# A nanobody against a helical face of ribonuclease HI

A lone glutamate, the only acidic residue in the site, sat on a helix beside a hydrophobic patch of ribonuclease HI from an unclassified Mycobacterium. All structures and outcomes described here were computed rather than measured, and real binding may differ.

Target sequence: MTDVVVIHTDGGCRPNPGPGGWGAVLRMRQHVREMCGGEAGSTSNNRMELTAPIMALEALTRPVSVHLYTDSTYVRNGITQWVAGWERNGWLTAAKQPVKNVDLWQRLQIACARHQVEWFWVKG

Starting nanobody: EVQLVESGGGVVQPGGSLRLSCVASRIAVSYSNLAWYRQTPGNQRDWLATIARDGTIYYADSVKGRFTVSRDNAKNTVYLQMNSLRPEDTALYYCRDNFHQYWGQGTLVTVSS

The predicted pose of the binder on its target:
Amino acid sequence: MTDVVVIHTDGGCRPNPGPGGWGAVLRMRQHVREMCGGEAGSTSNNRMELTAPIMALEALTRPVSVHLYTDSTYVRNGITQWVAGWERNGWLTAAKQPVKNVDLWQRLQIACARHQVEWFWVKG
Amino acid sequence: EVQLVESGGGVVQPGGSLRLSCVASRIAVSYSNLAWYRQTPGNQRDWLATIARDGTIYYADSVKGRFTVSRDNAKNTVYLQMNSLRPEDTALYYCRDNFHQYWGQGTLVTVSS
Repeated sequence: MTDVVVIHTDGGCRPNPGPGGWGAVLRMRQHVREMCGGEAGSTSNNRMELTAPIMALEALTRPVSVHLYTDSTYVRNGITQWVAGWERNGWLTAAKQPVKNVDLWQRLQIACARHQVEWFWVKG
Repeated sequence: EVQLVESGGGVVQPGGSLRLSCVASRIAVSYSNLAWYRQTPGNQRDWLATIARDGTIYYADSVKGRFTVSRDNAKNTVYLQMNSLRPEDTALYYCRDNFHQYWGQGTLVTVSS
């Protein structure tokens, strides 16, 4: 049996853009850890939705299997469709503009690298 | 679309060795976190090893010391060198793009006399 860390994340801001917050609940067996944070300055829903899984994954101190749950369509589409193309073209949109949130996408890739992450897409 | 194709599986005697290959297309292995998994009938896929984009390699305790991962960027290929094979290593072996979540079709390794 391999231990799996189950992570549920959420993030957003109101208004958007505007102040935002993020949260994560990490569970392994009977242990539960809750994490949260906020951004007082101007941020966006998408940035908070990326920040939550980043912070949760960075909190893990050793390589583990992770089942990561998010309701973010933005995170889903990035992971399953967009990031591979952005990596090939130097992080540019079709209109040759810089992709938004490159800093967080790259940080997420690094945070995922040491773990066995499987993403689960849930309804918001 | 990203594709991962495993090869190198076959039948080998206990104590033997095999080298598996995972050839990627439409992604560069040098920019990806590629992992090896295996699956026995009726069980979930077990993680074996990951080579991260920066070249760092992580191994599961169950295979550390017997399996070695390597990467050849020019051939866009990741390898799994399996030594000292045991009947318990009999499984379907998969390559996975750990971030983009693409799976290969798998290559069968059978360890038996």

Numbering runs sequentially along each chain, not by an antibody scheme, and the glutamate was target E87. Each candidate carried mutations in the nanobody and was compared with the template, the best design up to that point.

## The hydrophobic patch and the neighbouring helix surface

Incorporating Y31→F and F99→T was predicted to reduce affinity sharply. In CDR3, F99 had nestled among target I79, V83, L108, Q109 and C112, while Y31 in CDR1 only grazed target E87 and Q109. The candidate could not be placed reliably. Losing the large ring at 99 seemed the likelier cause, but the mutations were not separated.

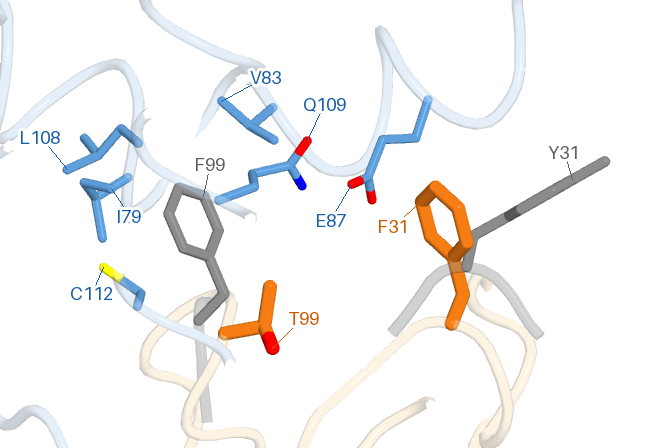
Y31→F and F99→T beside target I79, V83, E87, L108, Q109 and C112, with old side chains gray, new ones orange and target residues blue. Dashes in these pictures mark polar contacts in a single prediction; the text counts only contacts that most of the models share.

For R53→K in CDR2, the computed verdict was destabilizing for binding. The arginine had hydrogen-bonded to target Q109, and lysine gave no dependable pose. Since the charge was preserved, the reach or bonding geometry of the guanidinium group probably mattered.

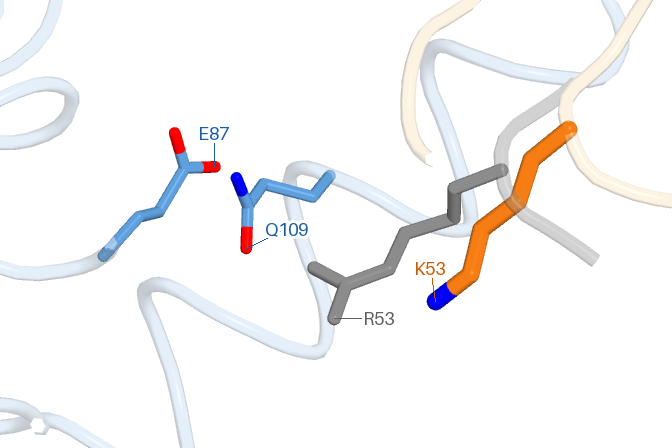
R53→K near target E87 and Q109.

Versus the template, Y58→R was predicted to bind worse. This CDR2 tyrosine had lain against target A113 and R114, whereas the candidate's placement was uncertain. Arginine removed the aromatic ring and may have been repelled by target R114.

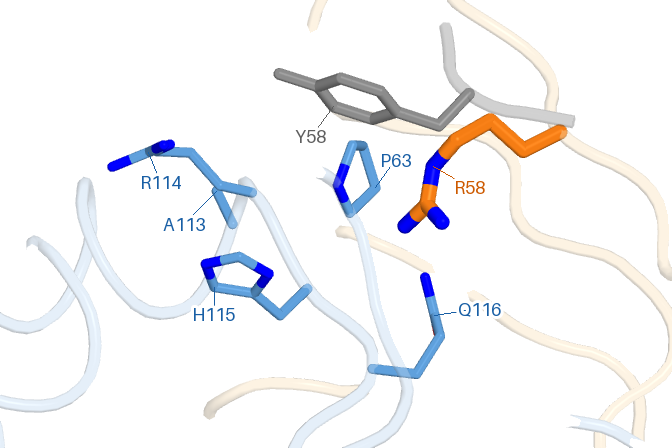
Y58→R with target P63 and A113 through Q116.

Looking at N33→R, the modelled verdict was strongly unfavorable. The compact CDR1 asparagine had rested on target A113. No convincing complex formed with arginine, perhaps because the space could not take a long, charged side chain.

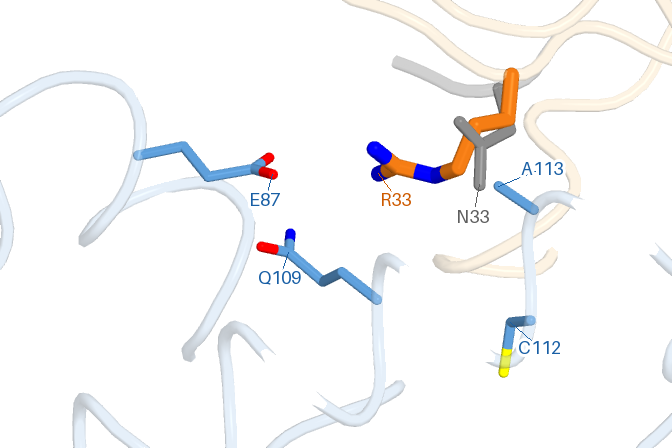
N33→R with target E87, Q109, C112 and A113.

In the modelled complex, F99→H was roughly affinity-neutral, and the template was kept. The nanobody adopted a different pose, in which histidine made no consistent contact to replace phenylalanine's hydrophobic packing. The contacts did not explain why this cost so little.

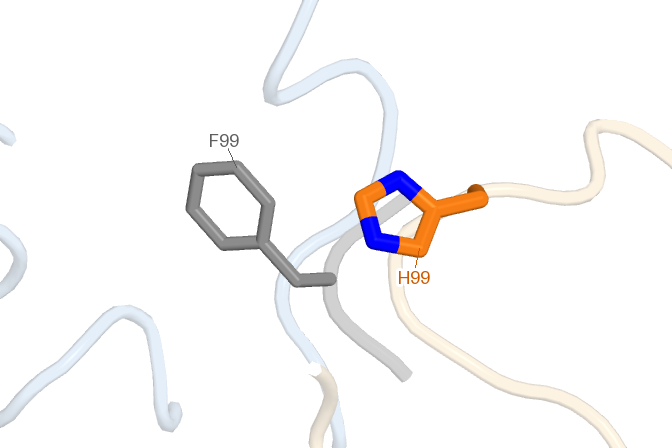
F99→H, with the old binder laid onto the new pose.

## CDR2 and CDR1 along target Q109 to R114

With D54→N, recognition of the target was expected to improve, and this candidate became the template. The CDR2 aspartate had lacked a steady partner, but asparagine packed against target I110. Binder R53 also reached I110, and framework Y37 gained a hydrogen bond to target Q116. A neutral amide was presumably easier than a carboxylate to strip of water beside isoleucine.

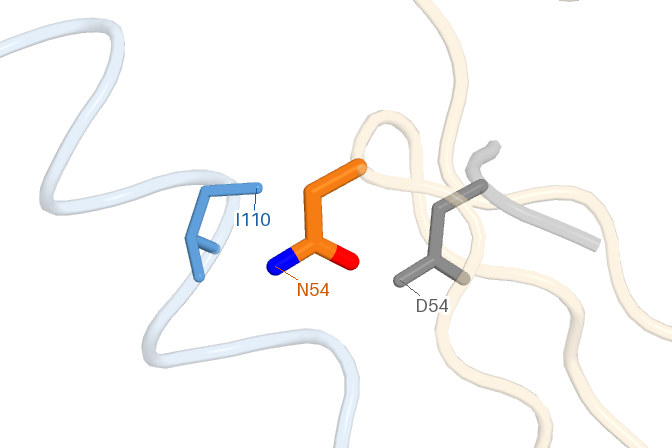
D54→N beside target I110.

Introducing Y58→N was predicted to reduce affinity greatly. Tyrosine's packing on target A113 and R114 gave way to an unreliable pose, suggesting that a small amide could not cover the same surface.

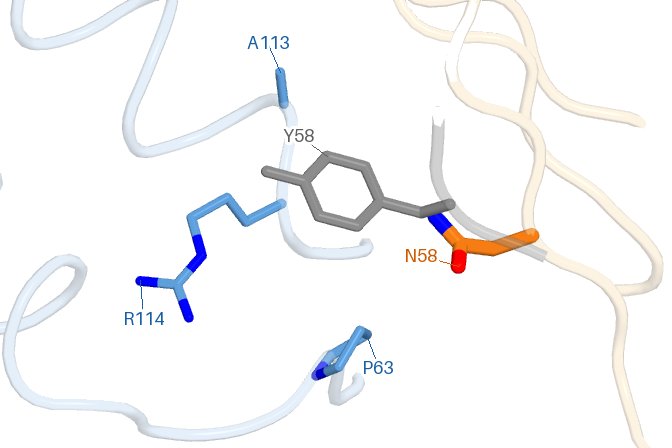
Y58→N with target P63, A113 and R114.

The computed verdict on Y58→K was strongly destabilizing for binding. Again, no trustworthy pose replaced the one with tyrosine on target A113 and R114. Long cationic and short neutral replacements had now both lost ground, which pointed to the aromatic side chain itself.

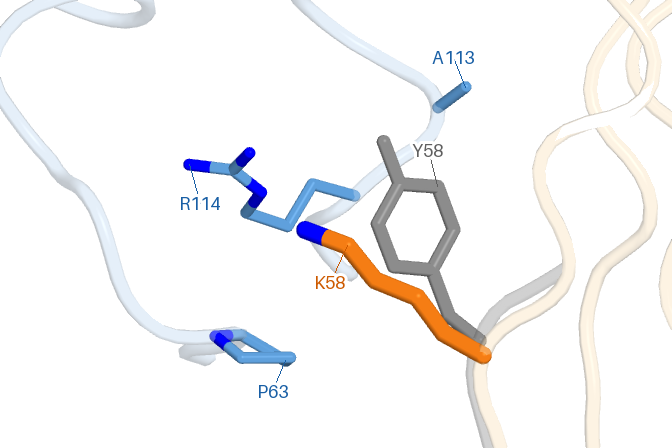
Y58→K laid onto the earlier design's pose, with target P63, A113 and R114.

Against the template, Y31→M with Y58→N was predicted to bind far worse. Binder Y31 had by now been packing on target E87, with a backbone hydrogen bond to target Q109, but the candidate could not be docked with confidence. Y58→N had been very damaging alone, so little could be concluded about methionine.

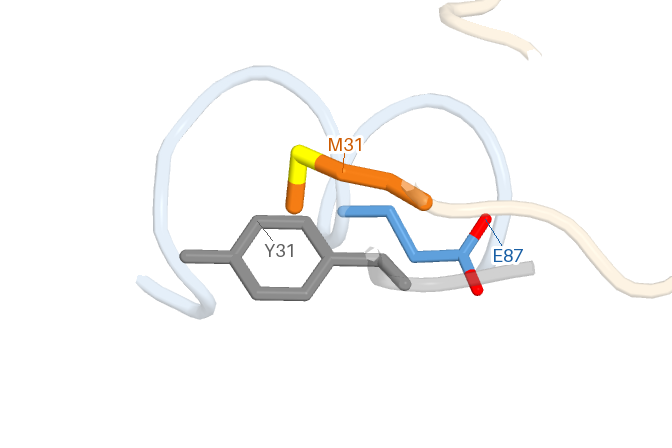
Y31→M beside target E87.

For S32→A in CDR1, the predicted effect on binding was neutral, and serine stayed. Both side chains merely brushed target Q109, so the hydroxyl apparently contributed little in this template.

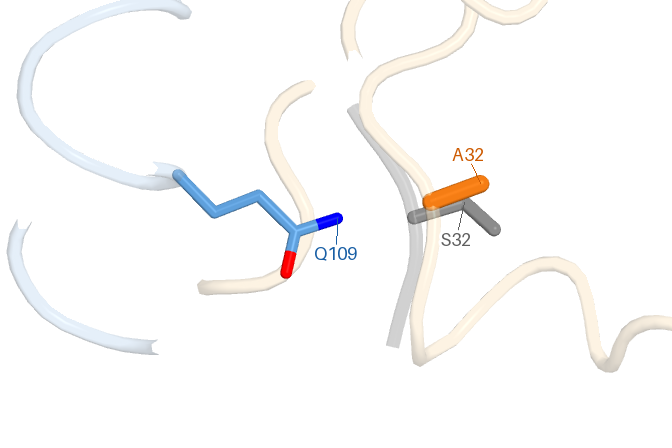
S32→A beside target Q109.

In the computed complex, Y31→H with R53→S was strongly affinity-enhancing, and both were carried forward. Histidine kept the packing on target E87 and the backbone hydrogen bond to target Q109. Serine only skimmed target Q109 and I110, giving up arginine's packing on both, its hydrogen bond to Q109 and its salt bridge with E87. Meanwhile, binder Q101 gained contact with target I79. Smaller side chains may have let the loops seat better, though neither mutation could be credited alone.

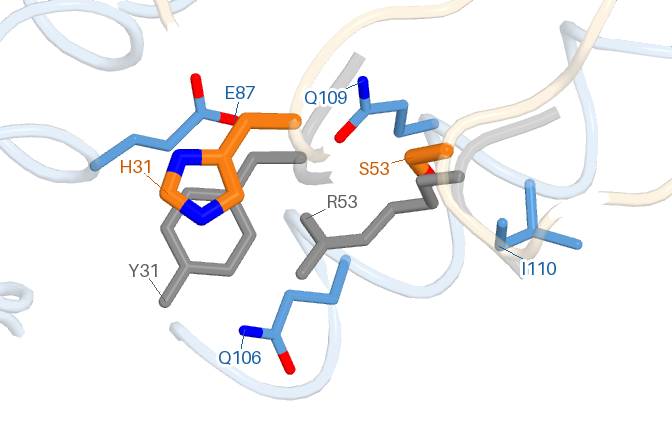
Y31→H and R53→S with target E87, Q106, Q109 and I110.

With the reversion N54→D, recognition was expected to deteriorate. Aspartate still touched target I110, as asparagine had, but framework W47 lost its packing on target P63. The exchange had now favored asparagine in both directions, consistent with a penalty for charge beside that isoleucine.

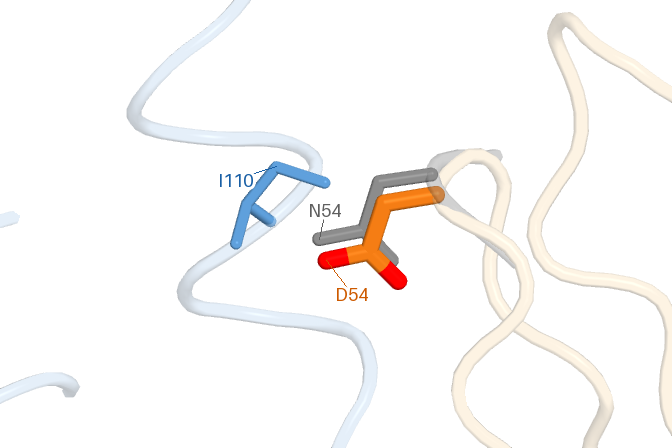
N54→D beside target I110.

Incorporating S53→N was predicted to lower affinity. Asparagine packed against target Q109 and hydrogen-bonded to it, where serine had hardly made contact, yet binder W47 again came away from target P63. Extra bulk here may have disturbed the fit elsewhere.

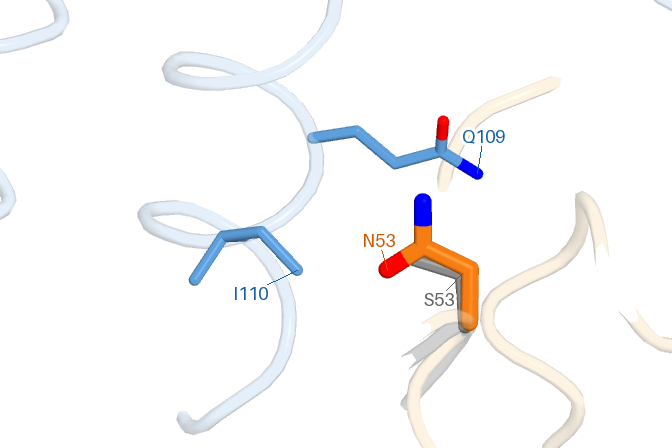
S53→N with target Q109 and I110.

## The loops around target E87 and Q109

For H100→G in CDR3, the computed verdict was strongly stabilizing for binding, and glycine entered the template. Histidine had packed on target V83 and A84 and hydrogen-bonded to E87, whereas glycine only grazed target I79, V83 and E87. The gains appeared in CDR1: binder I27 settled on target A84 and E87, and binder A28 formed a backbone-to-backbone hydrogen bond with E87, although binder R26 lost its backbone bond to target R88. Removing the side chain probably made room, or loosened CDR3, so that CDR1 could close on the helix.

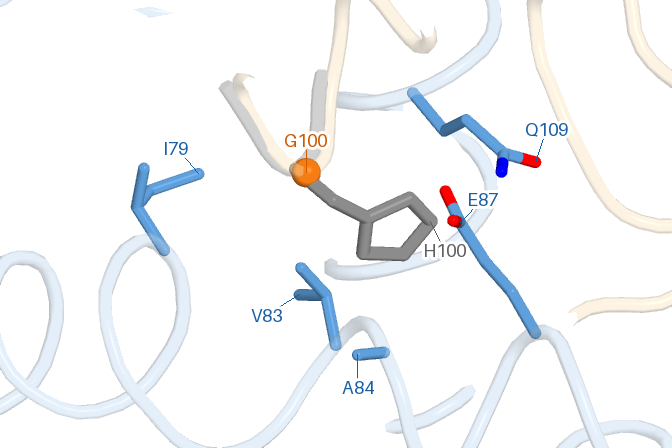
H100→G with target I79, V83, A84, E87 and Q109.

Versus this template, N33→L with F99→N was predicted to bind far worse. Binder N33 had hydrogen-bonded to the backbone of target Q109 while packing on Q109 and A113, and binder F99 had covered the hydrophobic patch, now including target W105. No credible pose remained. Leucine's side chain could not hydrogen-bond and asparagine offered little nonpolar surface, so either might have been responsible.

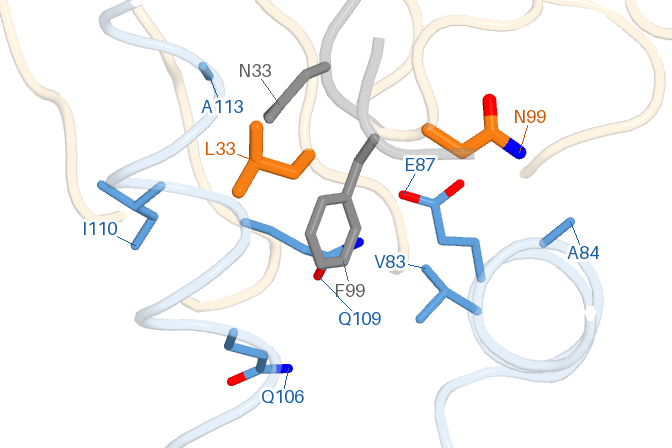
N33→L and F99→N with target residues including V83, E87, Q109 and A113.

Looking at A28→L with N33→Y, the modelled verdict was strongly unfavorable. Leucine preserved the backbone bond with target E87. Tyrosine packed on target Q109, I110 and A113 but lacked asparagine's hydrogen bond, and the pose shifted. Binder R26, W47 and T50 found new contacts, while binder H31, S32 and Y37 lost hydrogen bonds to target Q109, E87 and Q116, respectively. Crowding at 33 would fit the earlier arginine result, though a cost from leucine could not be excluded.

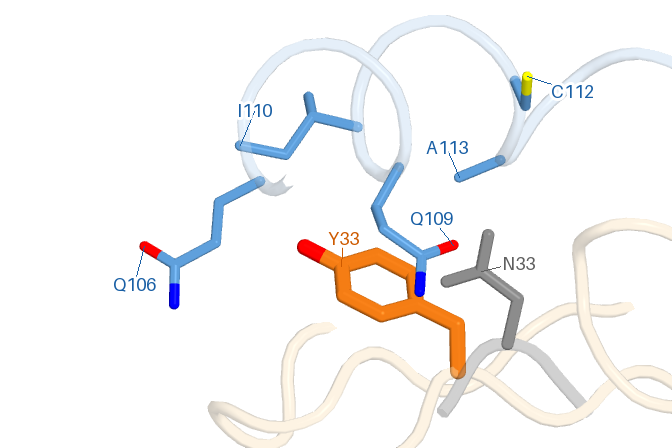
N33→Y with target Q106, Q109, I110, C112 and A113.

In the predicted complex, S53→E was affinity-reducing. Serine in this template had hydrogen-bonded to target Q109; glutamate only packed against it, and binder Y37 lost both its hydrogen bond and its packing with target Q116. As with asparagine, a larger residue seemed to unsettle a framework contact.

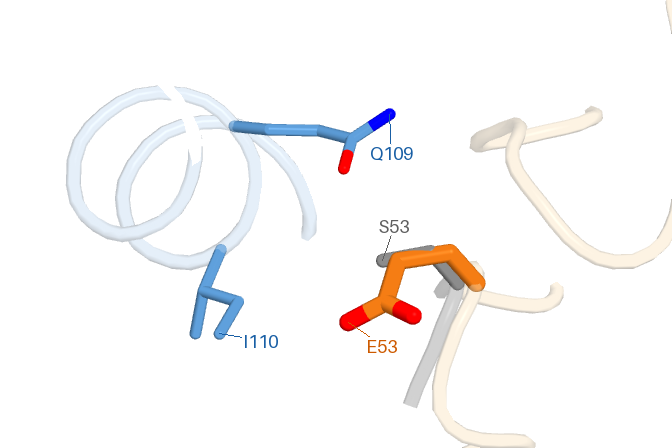
S53→E with target Q109 and I110.

## The whole interface

The best design carried Y31→H, R53→S, D54→N and H100→G. It was predicted to bind far better than the starting nanobody, and its interface was modelled with confidence.

Final nanobody: EVQLVESGGGVVQPGGSLRLSCVASRIAVSHSNLAWYRQTPGNQRDWLATIASNGTIYYADSVKGRFTVSRDNAKNTVYLQMNSLRPEDTALYYCRDNFGQYWGQGTLVTVSS

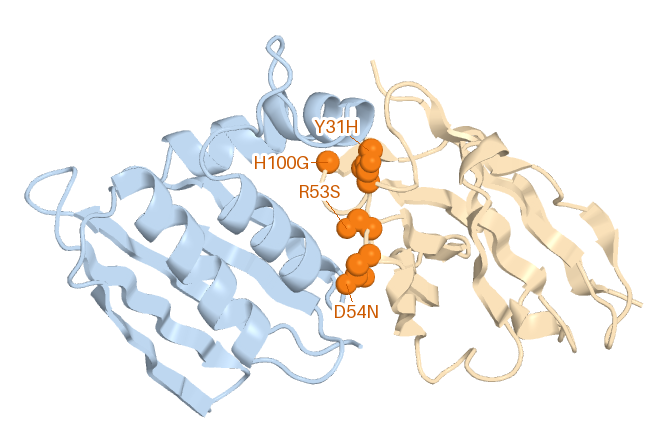
The final complex, with the target pale blue, the binder pale orange and side chains that differ from the start as orange spheres.

The predictions favored a binder with tyrosine at 58 against target A113 and R114, a compact asparagine at 33 bonded to the backbone of target Q109, and a neutral amide at 54 beside target I110. Phenylalanine at 99 covered the hydrophobic patch, although histidine did about as well in a different pose. Framework Y37 and W47 supported the interface around target Q116 and P63.

Near target E87 and Q109, the predictions preferred smaller binder residues: glycine at 100, which went with closer CDR1 contact, and serine at 53, alongside histidine at 31. They disfavored bulk at 33, asparagine, glutamate or lysine at 53, aspartate at 54, and the loss of the ring at 58.